A surface made largely of prolines, aliphatic side chains and exposed strand edges asks a binder to match nonpolar shapes while also satisfying backbone hydrogen bonds. That was the problem at this site on a Streptomyces DUF3168 domain-containing protein, and the binder was a 118-residue nanobody. All structures and binding effects described here were computed, not measured.

Target sequence: MSRITDAMEHLADRIRAGVDRPVTTDPRNVVAPCVLVPPPMLTPGGVACGGHKYRWRILVVGTPGARAELDPLGRLLDDVLEVLEDEGPGWTLAELVAFEPYDAGATEPSMAYQVEIEEYAP

Starting nanobody: QVQLQESGGGLVQAGGSLRLSCAASGSIADADQVGWYRQAPGKEREFVAAIFSGGPRVYADSVKGRFTISRDNAKNTVYLQMNSLKPEDTAVYYCAVTFTGPRYGNYWGQGTQVTVSS

The predicted pose of the binder on its target:
């Protein structure tokens, strides 16, 4: 497996240990409410490091459609942020986004939080 | 390796529309993520929209309802339809694709300027 794939699985496992909703790295298996861990963006490290800086944009996805409630989404977000604060690597921004699912004909859009995370690869 | 080239930027009046294109030098059908980002002068690059492997789409709240990301796998092209443009949409727009398979990595285009005048 690639370094990116290993990093995705490691981050997902860490979050999974701290939340009571599904955590997936496969966007085809999104069953909201859940957490999705997509591939990170890579930025070259500084000259001192020689490695990579990962910029993650993970998604805390809420219940779709008219039954959407902000409070359950906020509680799931709180649990995710606590994991990132306690176990690492922290977070830099959480912002509201619109999530449109794969099977758009069958599932309505969701509110979601995109959580930005920056970390250096070991 | 995949090379990306954006086109379709330009000067447009507020309320107008533009369609950005991002042509890839090879197949992007198996990309784990394709997306658009933008950078205004003096600001950090920010997320605009993405399509993930399997089809889900994500939009920044500031562009929801106005912008639509799409792709045409037969043409290896990603699009951003931008409607109801505002001066705050002025930026250089970049497309990006991410692979985790044999072509592992993030690939960025060089960007296209969008200027929205009031």
């Amino acid at each position: 497996m690639s370094r990116i794939t290993d990093a995705m699985e490691h981050l997902a496992d860490r979050i999974r240990a701290g939340v009571d909703r599904p955590v997936t790295t496969d966007p085809r298996n999104v069953v909201a409410p859940c957490v999705l861990v997509p591939p990170p963006m890579l930025t070259p490290g500084g000259v001192a490091c020689g490695g990579h800086k990962y910029r993650w944009r993970i998604l805390v996805v809420g219940t779709p459609g008219a039954r959407a409630e902000l409070d359950p989404l906020g509680r799931l977000l709180d649990d995710v942020l606590e994991v990132l604060e306690d176990e690492g690597p922290g977070w830099t921004l959480a912002e509201l986004v619109a999530f449109e699912p794969y099977d758009a004909g069958a599932t309505e859009p969701s509110m979601a939080y995109q959580v930005e995370i920056e970390e250096y690869a070991p | 390796q995949v090379q990306l080239q954006e086109s379709g930027g330009g000067l447009v009046q507020a309320g107008g529309s533009l369609r950005l294109s991002c042509a890839a030098s090879g197949s992007i059908a198996d990309a784990d993520q394709v997306g658009w980002y933008r950078q205004a002068p003096g600001k950090e690059r920010e997320f605009v929209a993405a399509i993930f492997s399997g089809g889900p789409r994500v939009y920044a709240d500031s562009v929801k309802g106005r912008f639509t990301i799409s792709r045409d796998n037969a043409k290896n092209t990603v699009y951003l339809q931008m409607n109801s443009l505002k001066p705050e949409d002025t930026a250089v727009y970049y497309c990006a694709v991410t692979f985790t398979g044999p072509r592992y990595g993030n690939y960025w285009g060089q960007g296209t300027q969008v200027t929205v005048s009031s």

Numbering is sequential along each chain, not by an antibody scheme, and residues are the nanobody's unless assigned to the target. At the outset, CDR2 paired with the backbone of target Ala98 and Glu100, while CDR3 lay over target Ile4 and the stretch from Pro39 to Leu42.

## Round 1: T100Y/N106Y

Tyrosines replaced two CDR3 residues: Thr100, against target Ile4 and Pro39, and Asn106, against target Met41 and Leu42. The variant's predicted affinity decreased. It could not be placed reliably, so crowding by the rings was only a guess.

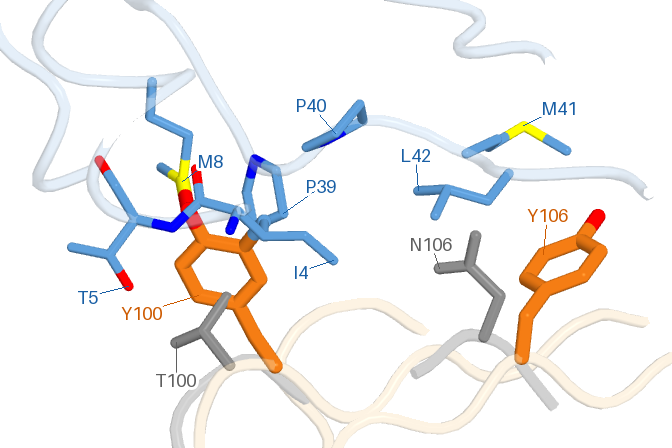
T100Y/N106Y, with old side chains gray, new ones orange, and target residues including Ile4, Pro39, Met41 and Leu42 blue. Only one of the repeated predictions is pictured each time, with dashes for its possible hydrogen bonds; the discussion ignores those that don't recur across predictions.

## Round 2: F52V/T98Q

Phe52 in CDR2 sat among target Pro27, Leu36, Pro38 and Leu59, and Thr98 in CDR3 touched target Pro39. The F52V/T98Q variant kept about the same modelled affinity and was not adopted. Val52 reached only target Pro38, but Gln98 met target Met41 and hydrogen-bonded to the target backbone at Pro39 and Pro40. Those gains may have offset the lost ring.

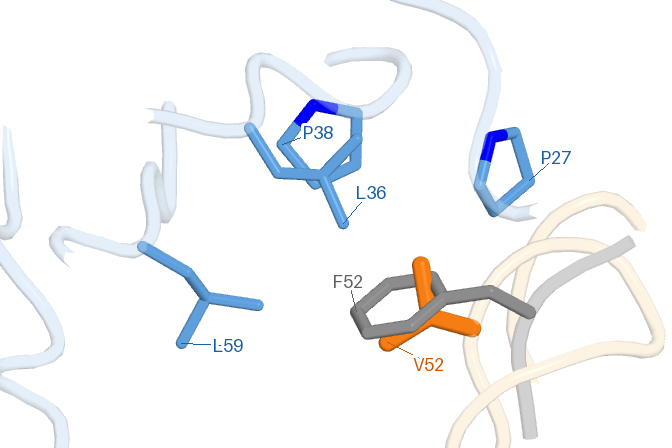
F52V beside target Pro27, Leu36, Pro38 and Leu59.

## Round 3: T98I/T100V

Both threonines touching target Pro39 became aliphatic, including Thr100, which also met target Ile4. T98I/T100V was a stronger predicted binder and became the working design. Ile98 now leaned on target Met41, while Val100 kept the threonine's partners. Losing hydroxyls while retaining beta branching probably suited this nonpolar patch, though neither mutation was tested alone.

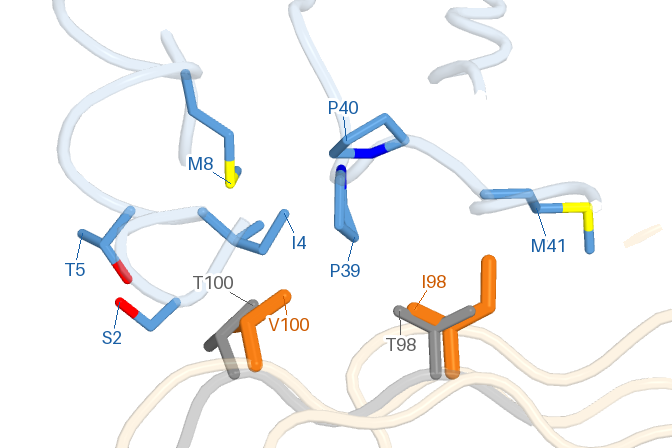
T98I/T100V near target Ile4, Met8, Pro39 and Met41.

## Round 4: Y104V

Tyr104 in CDR3, then resting on target Ile4 and Leu42, was shortened to valine. The variant showed essentially unchanged computed binding, and tyrosine stayed. Val104 retained only target Ile4, suggesting that the ring's extra reach added little at this stage.

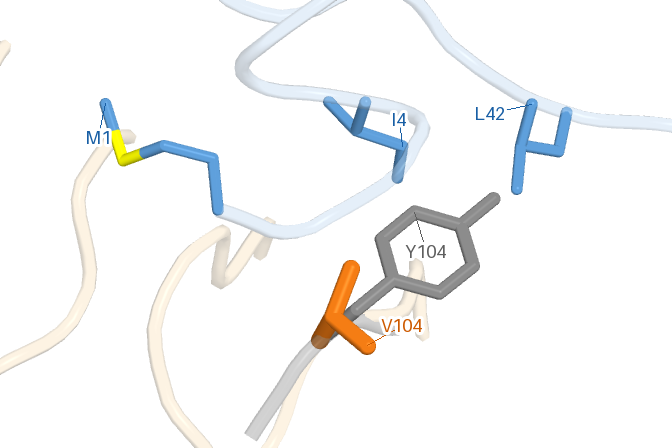
Y104V with target Met1, Ile4 and Leu42.

## Round 5: F52V/G101A

Valine again replaced Phe52 in the hydrophobic cluster around target Pro38, and alanine replaced Gly101, a CDR3 residue without a consistent target partner. In this binder, the pair sharply reduced predicted binding, leaving no dependable pose. Alanine may have distorted CDR3, or losing the ring may have cost more without the Gln98 of round 2.

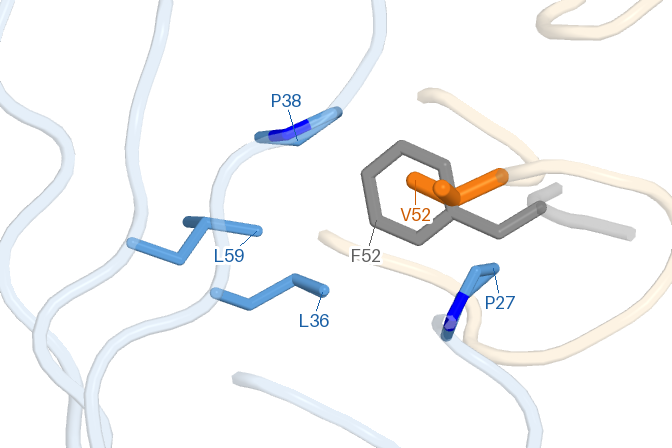
F52V and target Pro27, Leu36, Pro38 and Leu59.

## Round 6: F52R/N106Y

Arginine took Phe52's place in that cluster, and tyrosine replaced Asn106, which hydrogen-bonded to the backbone of target Leu42. Expected affinity fell steeply, and no binding mode was well defined. A charge among hydrocarbons and the loss of a bonding amide were both plausible costs.

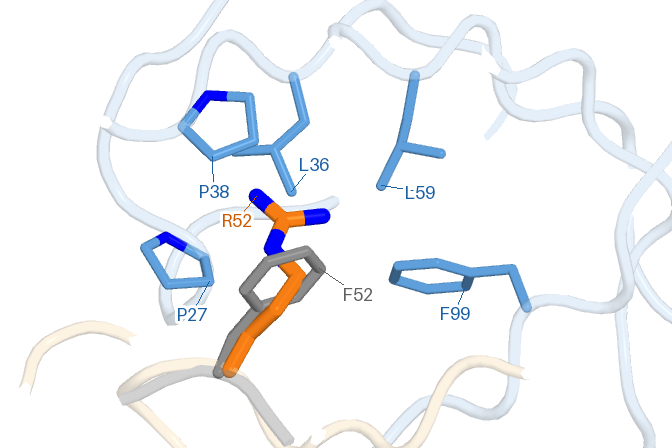
F52R, laid onto the earlier design's pose, among target Pro27, Leu36, Pro38, Leu59 and Phe99.

## Round 7: G54M

Gly54 in CDR2 only grazed target Arg28 and Tyr102. The G54M variant lost modelled affinity. Methionine merely brushed target Tyr102, and Val100 lost contact with target Ile4. The long side chain found little to bury, and the turn may have preferred glycine's flexibility.

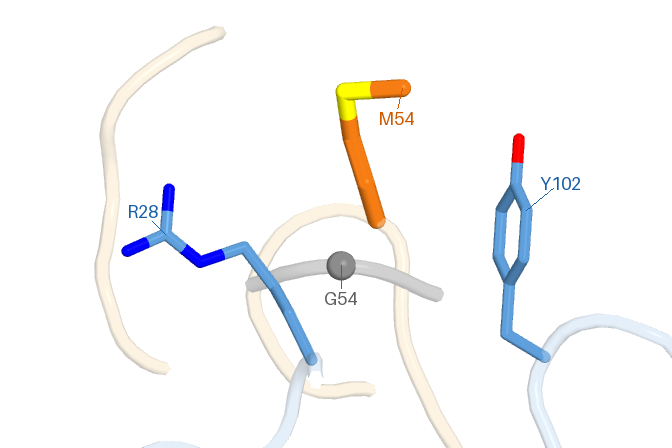
G54M near target Arg28 and Tyr102.

## Round 8: R57I

Arg57 in CDR2 held target Glu100 through both a backbone hydrogen bond and a salt bridge. R57I was predicted to be a much weaker binder than the working design, with no trustworthy placement. Isoleucine can still form backbone bonds, so the missing charge pair was the likelier cause.

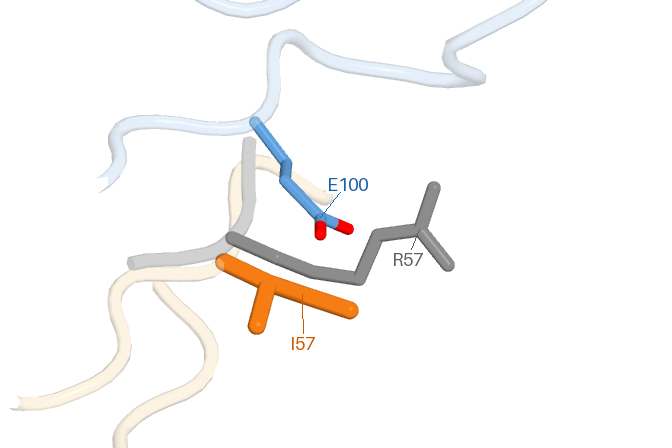
R57I opposite target Glu100.

## Round 9: Q33T/V34L

In CDR1, Gln33 skimmed target Pro38 and Pro39, while Val34 had no persistent target contact. The Q33T/V34L variant showed improved computed binding and was carried forward. Thr33 only skimmed target Pro39 and Leu34 stayed off the interface, so contacts did not explain the gain. Better internal support for the loops was one possibility.

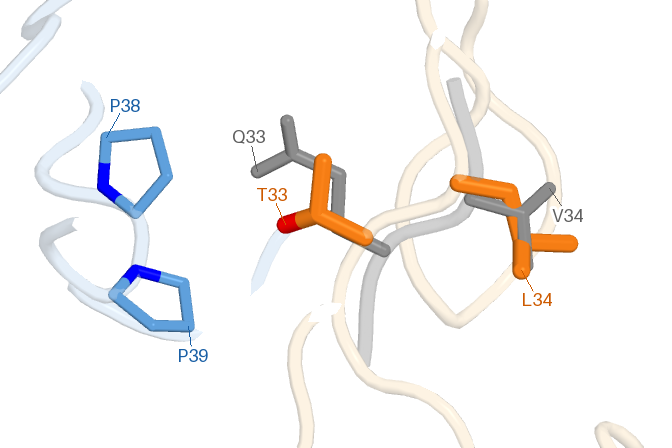
Q33T/V34L beside target Pro38 and Pro39.

## Round 10: D32R/G55N

Asp32 in CDR1 rested on target Pro39, and Gly55 in CDR2 lightly touched target Tyr102. D32R/G55N greatly reduced predicted binding. With the resulting pose uncertain, I could not distinguish an ill-fitting arginine from a disturbed glycine turn.

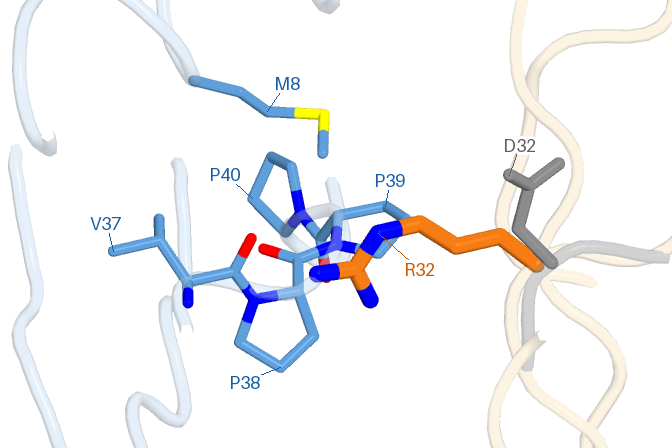
D32R, superimposed on the earlier design's pose, near target Met8 and Val37 through Pro40.

## Round 11: Y59R/N106V

Tyr59 in CDR2 paired with the backbone of target Ala98 and lay against target Glu100. Asn106 touched target Met41 and bonded to the backbone of target Leu42. With Y59R/N106V, modelled affinity decreased. Arg59 kept the backbone pairing and gained a salt bridge to target Glu100, but Val106 retained only target Met41. Valine's side chain cannot hydrogen-bond, and that loss, or the loss of the tyrosine ring, may have outweighed the new bridge.

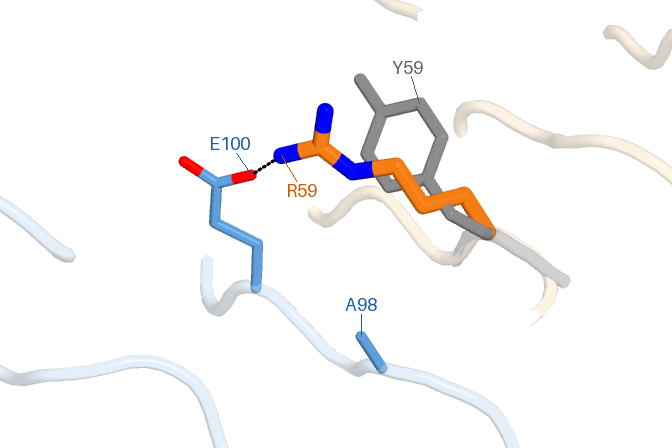
Y59R alongside target Ala98 and Glu100.

## Round 12: G54E/V100I

Glutamate replaced Gly54, at the fringe of target Arg28 and Tyr102, and isoleucine replaced Val100, on target Ile4 and Pro39. The variant lost a great deal of predicted affinity. Ile100 added target Met8, but Glu54 only grazed target Tyr102, while Phe52 lost target Leu36 and Pro56 lost target Tyr102. This suggested that CDR2 sat less well, though either mutation could have contributed.

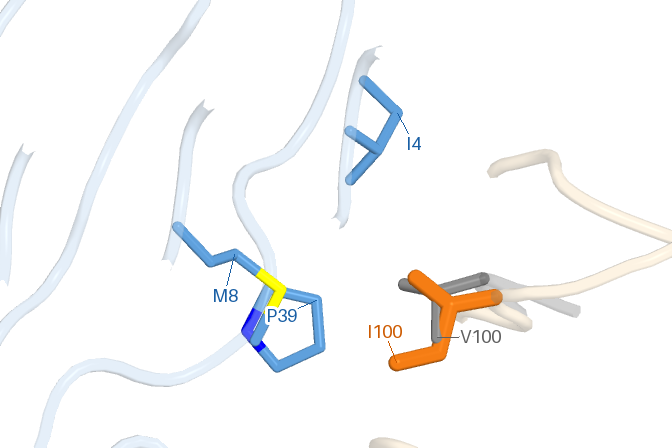
V100I against target Ile4, Met8 and Pro39.

## Round 13: G55L

Gly55, marginally in contact with target Tyr102, became leucine. The variant showed severely reduced computed binding and had no reliable pose. As in round 10, the turn may have needed a backbone conformation or clearance that glycine allowed.

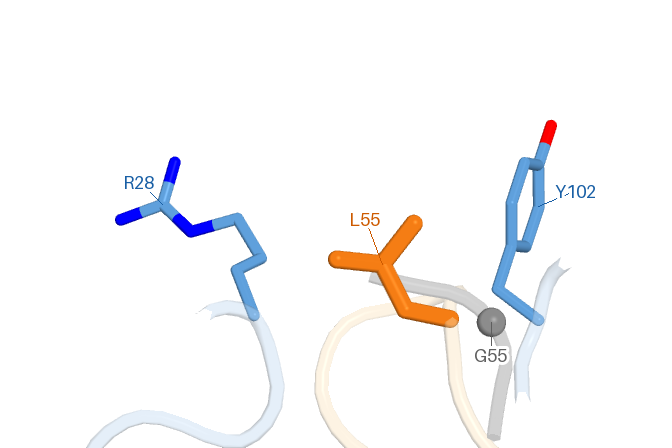
G55L near target Arg28 and Tyr102.

## Round 14: G54Y/N106F

Aromatics replaced Gly54, beside target Arg28 and Tyr102, and Asn106, on target Met41 and Leu42. Together they cut expected binding drastically. The complex could not be modelled with confidence, but the result fitted earlier losses on removing this glycine or this amide.

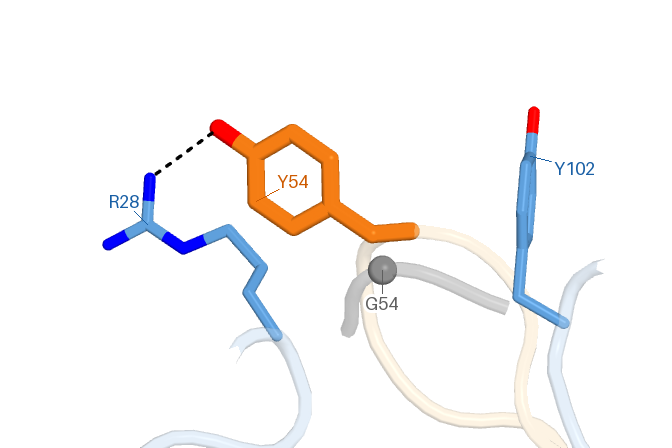
G54Y beside target Arg28 and Tyr102.

## Round 15: N106Q

Asn106, touching target Met41 and bonded to the backbone of target Leu42, was lengthened by one methylene. N106Q was a stronger predicted binder and became the working design. Gln106 preserved both interactions, and Tyr104 gained hydrogen bonds to the target backbone at Pro40 and Leu42, although Tyr37 and Val58 lost some packing. The longer amide probably let CDR3 settle better along the strand edge.

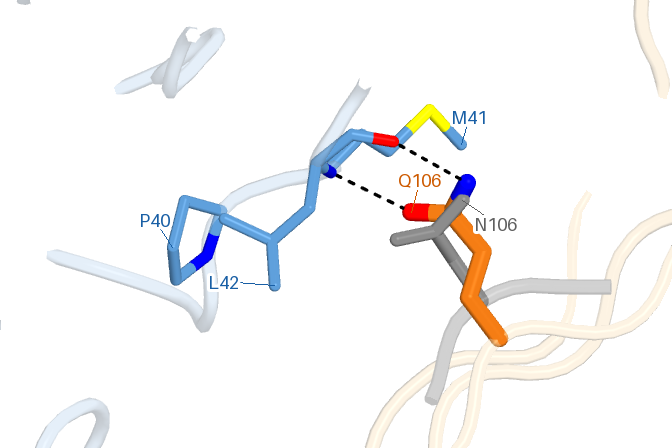
N106Q along target Pro40, Met41 and Leu42.

## Round 16: S53D/V100W

Ser53 in CDR2 brushed target Pro27 and Arg28, and Val100 now lay on target Met8 and Pro39. The S53D/V100W variant's computed affinity dropped sharply. Both new residues kept those partners, but Tyr104 lost its bond to target Leu42. The indole may have displaced CDR3, or aspartate may have shed water without gaining a salt bridge.

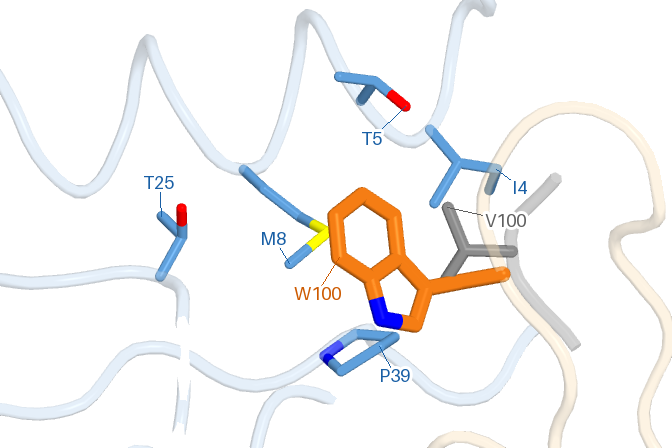
V100W among target Ile4, Thr5, Met8, Thr25 and Pro39.

## Round 17: T33S/V100T

Serine replaced Thr33, which just reached target Pro39, and Val100, on target Met8 and Pro39, reverted to threonine. The variant roughly kept its predicted affinity and was set aside. Ser33 made no lasting contact, Thr100 kept only target Pro39, and Val58 regained target Leu59 and Phe99. Compact shape may therefore have mattered more than strict hydrophobicity at position 100.

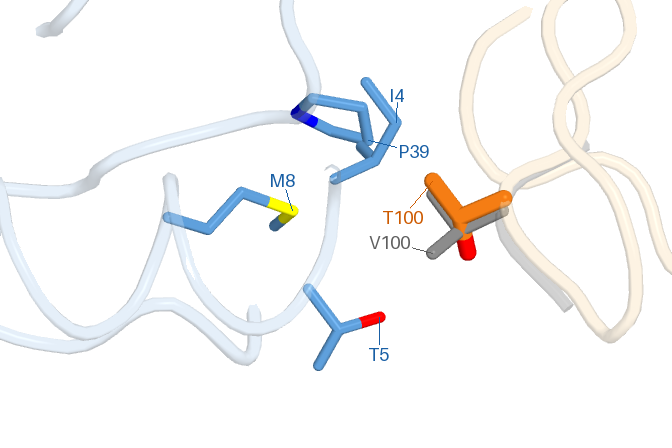
V100T near target Ile4, Thr5, Met8 and Pro39.

## What the predictions favored

The best design came from round 15 and carried Q33T/V34L/T98I/V100 substitutions together with N106Q, the valine having come from T100V. Its predicted binding was far better than the start's, and its interface was modelled with confidence.

Final nanobody: QVQLQESGGGLVQAGGSLRLSCAASGSIADADTLGWYRQAPGKEREFVAAIFSGGPRVYADSVKGRFTISRDNAKNTVYLQMNSLKPEDTAVYYCAVIFVGPRYGQYWGQGTQVTVSS

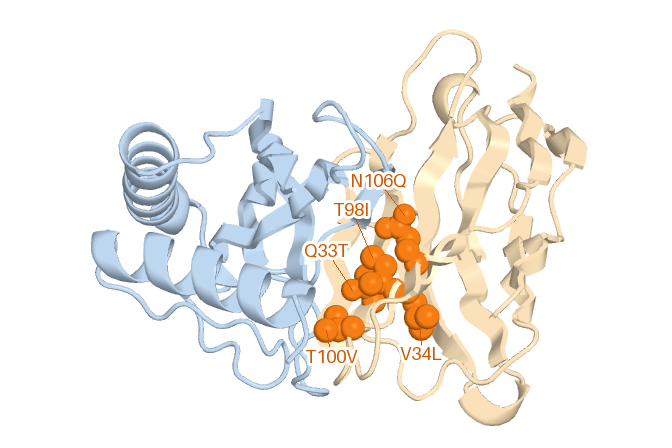
The final complex, with the target pale blue, the nanobody pale orange and the side chains changed from the start as orange spheres.

In CDR2, the predictions favored backbone pairing of Arg57 and Tyr59 with target Glu100 and Ala98, arginine over isoleucine at 57, and glycines at 54 and 55. Phe52 covered the hydrophobic cluster around target Pro38, where valine was tolerated only alongside Gln98. Framework aromatics added packing, Tyr37 and Trp108 on target Met41 and Phe47 on target Gln114, but were never varied.

In CDR3, they favored aliphatic Ile98 on target Met41, a compact valine or threonine at 100 over target Pro39, and an amide at 106, preferably glutamine, for the backbone of target Leu42. Thr33 and Leu34 in CDR1 helped as a pair. The predictions argued against side chains in the glycine turn and, on the evidence of paired mutations only, against arginine at 32 or 52, bulk at 100, and aromatic or purely nonpolar residues at 106.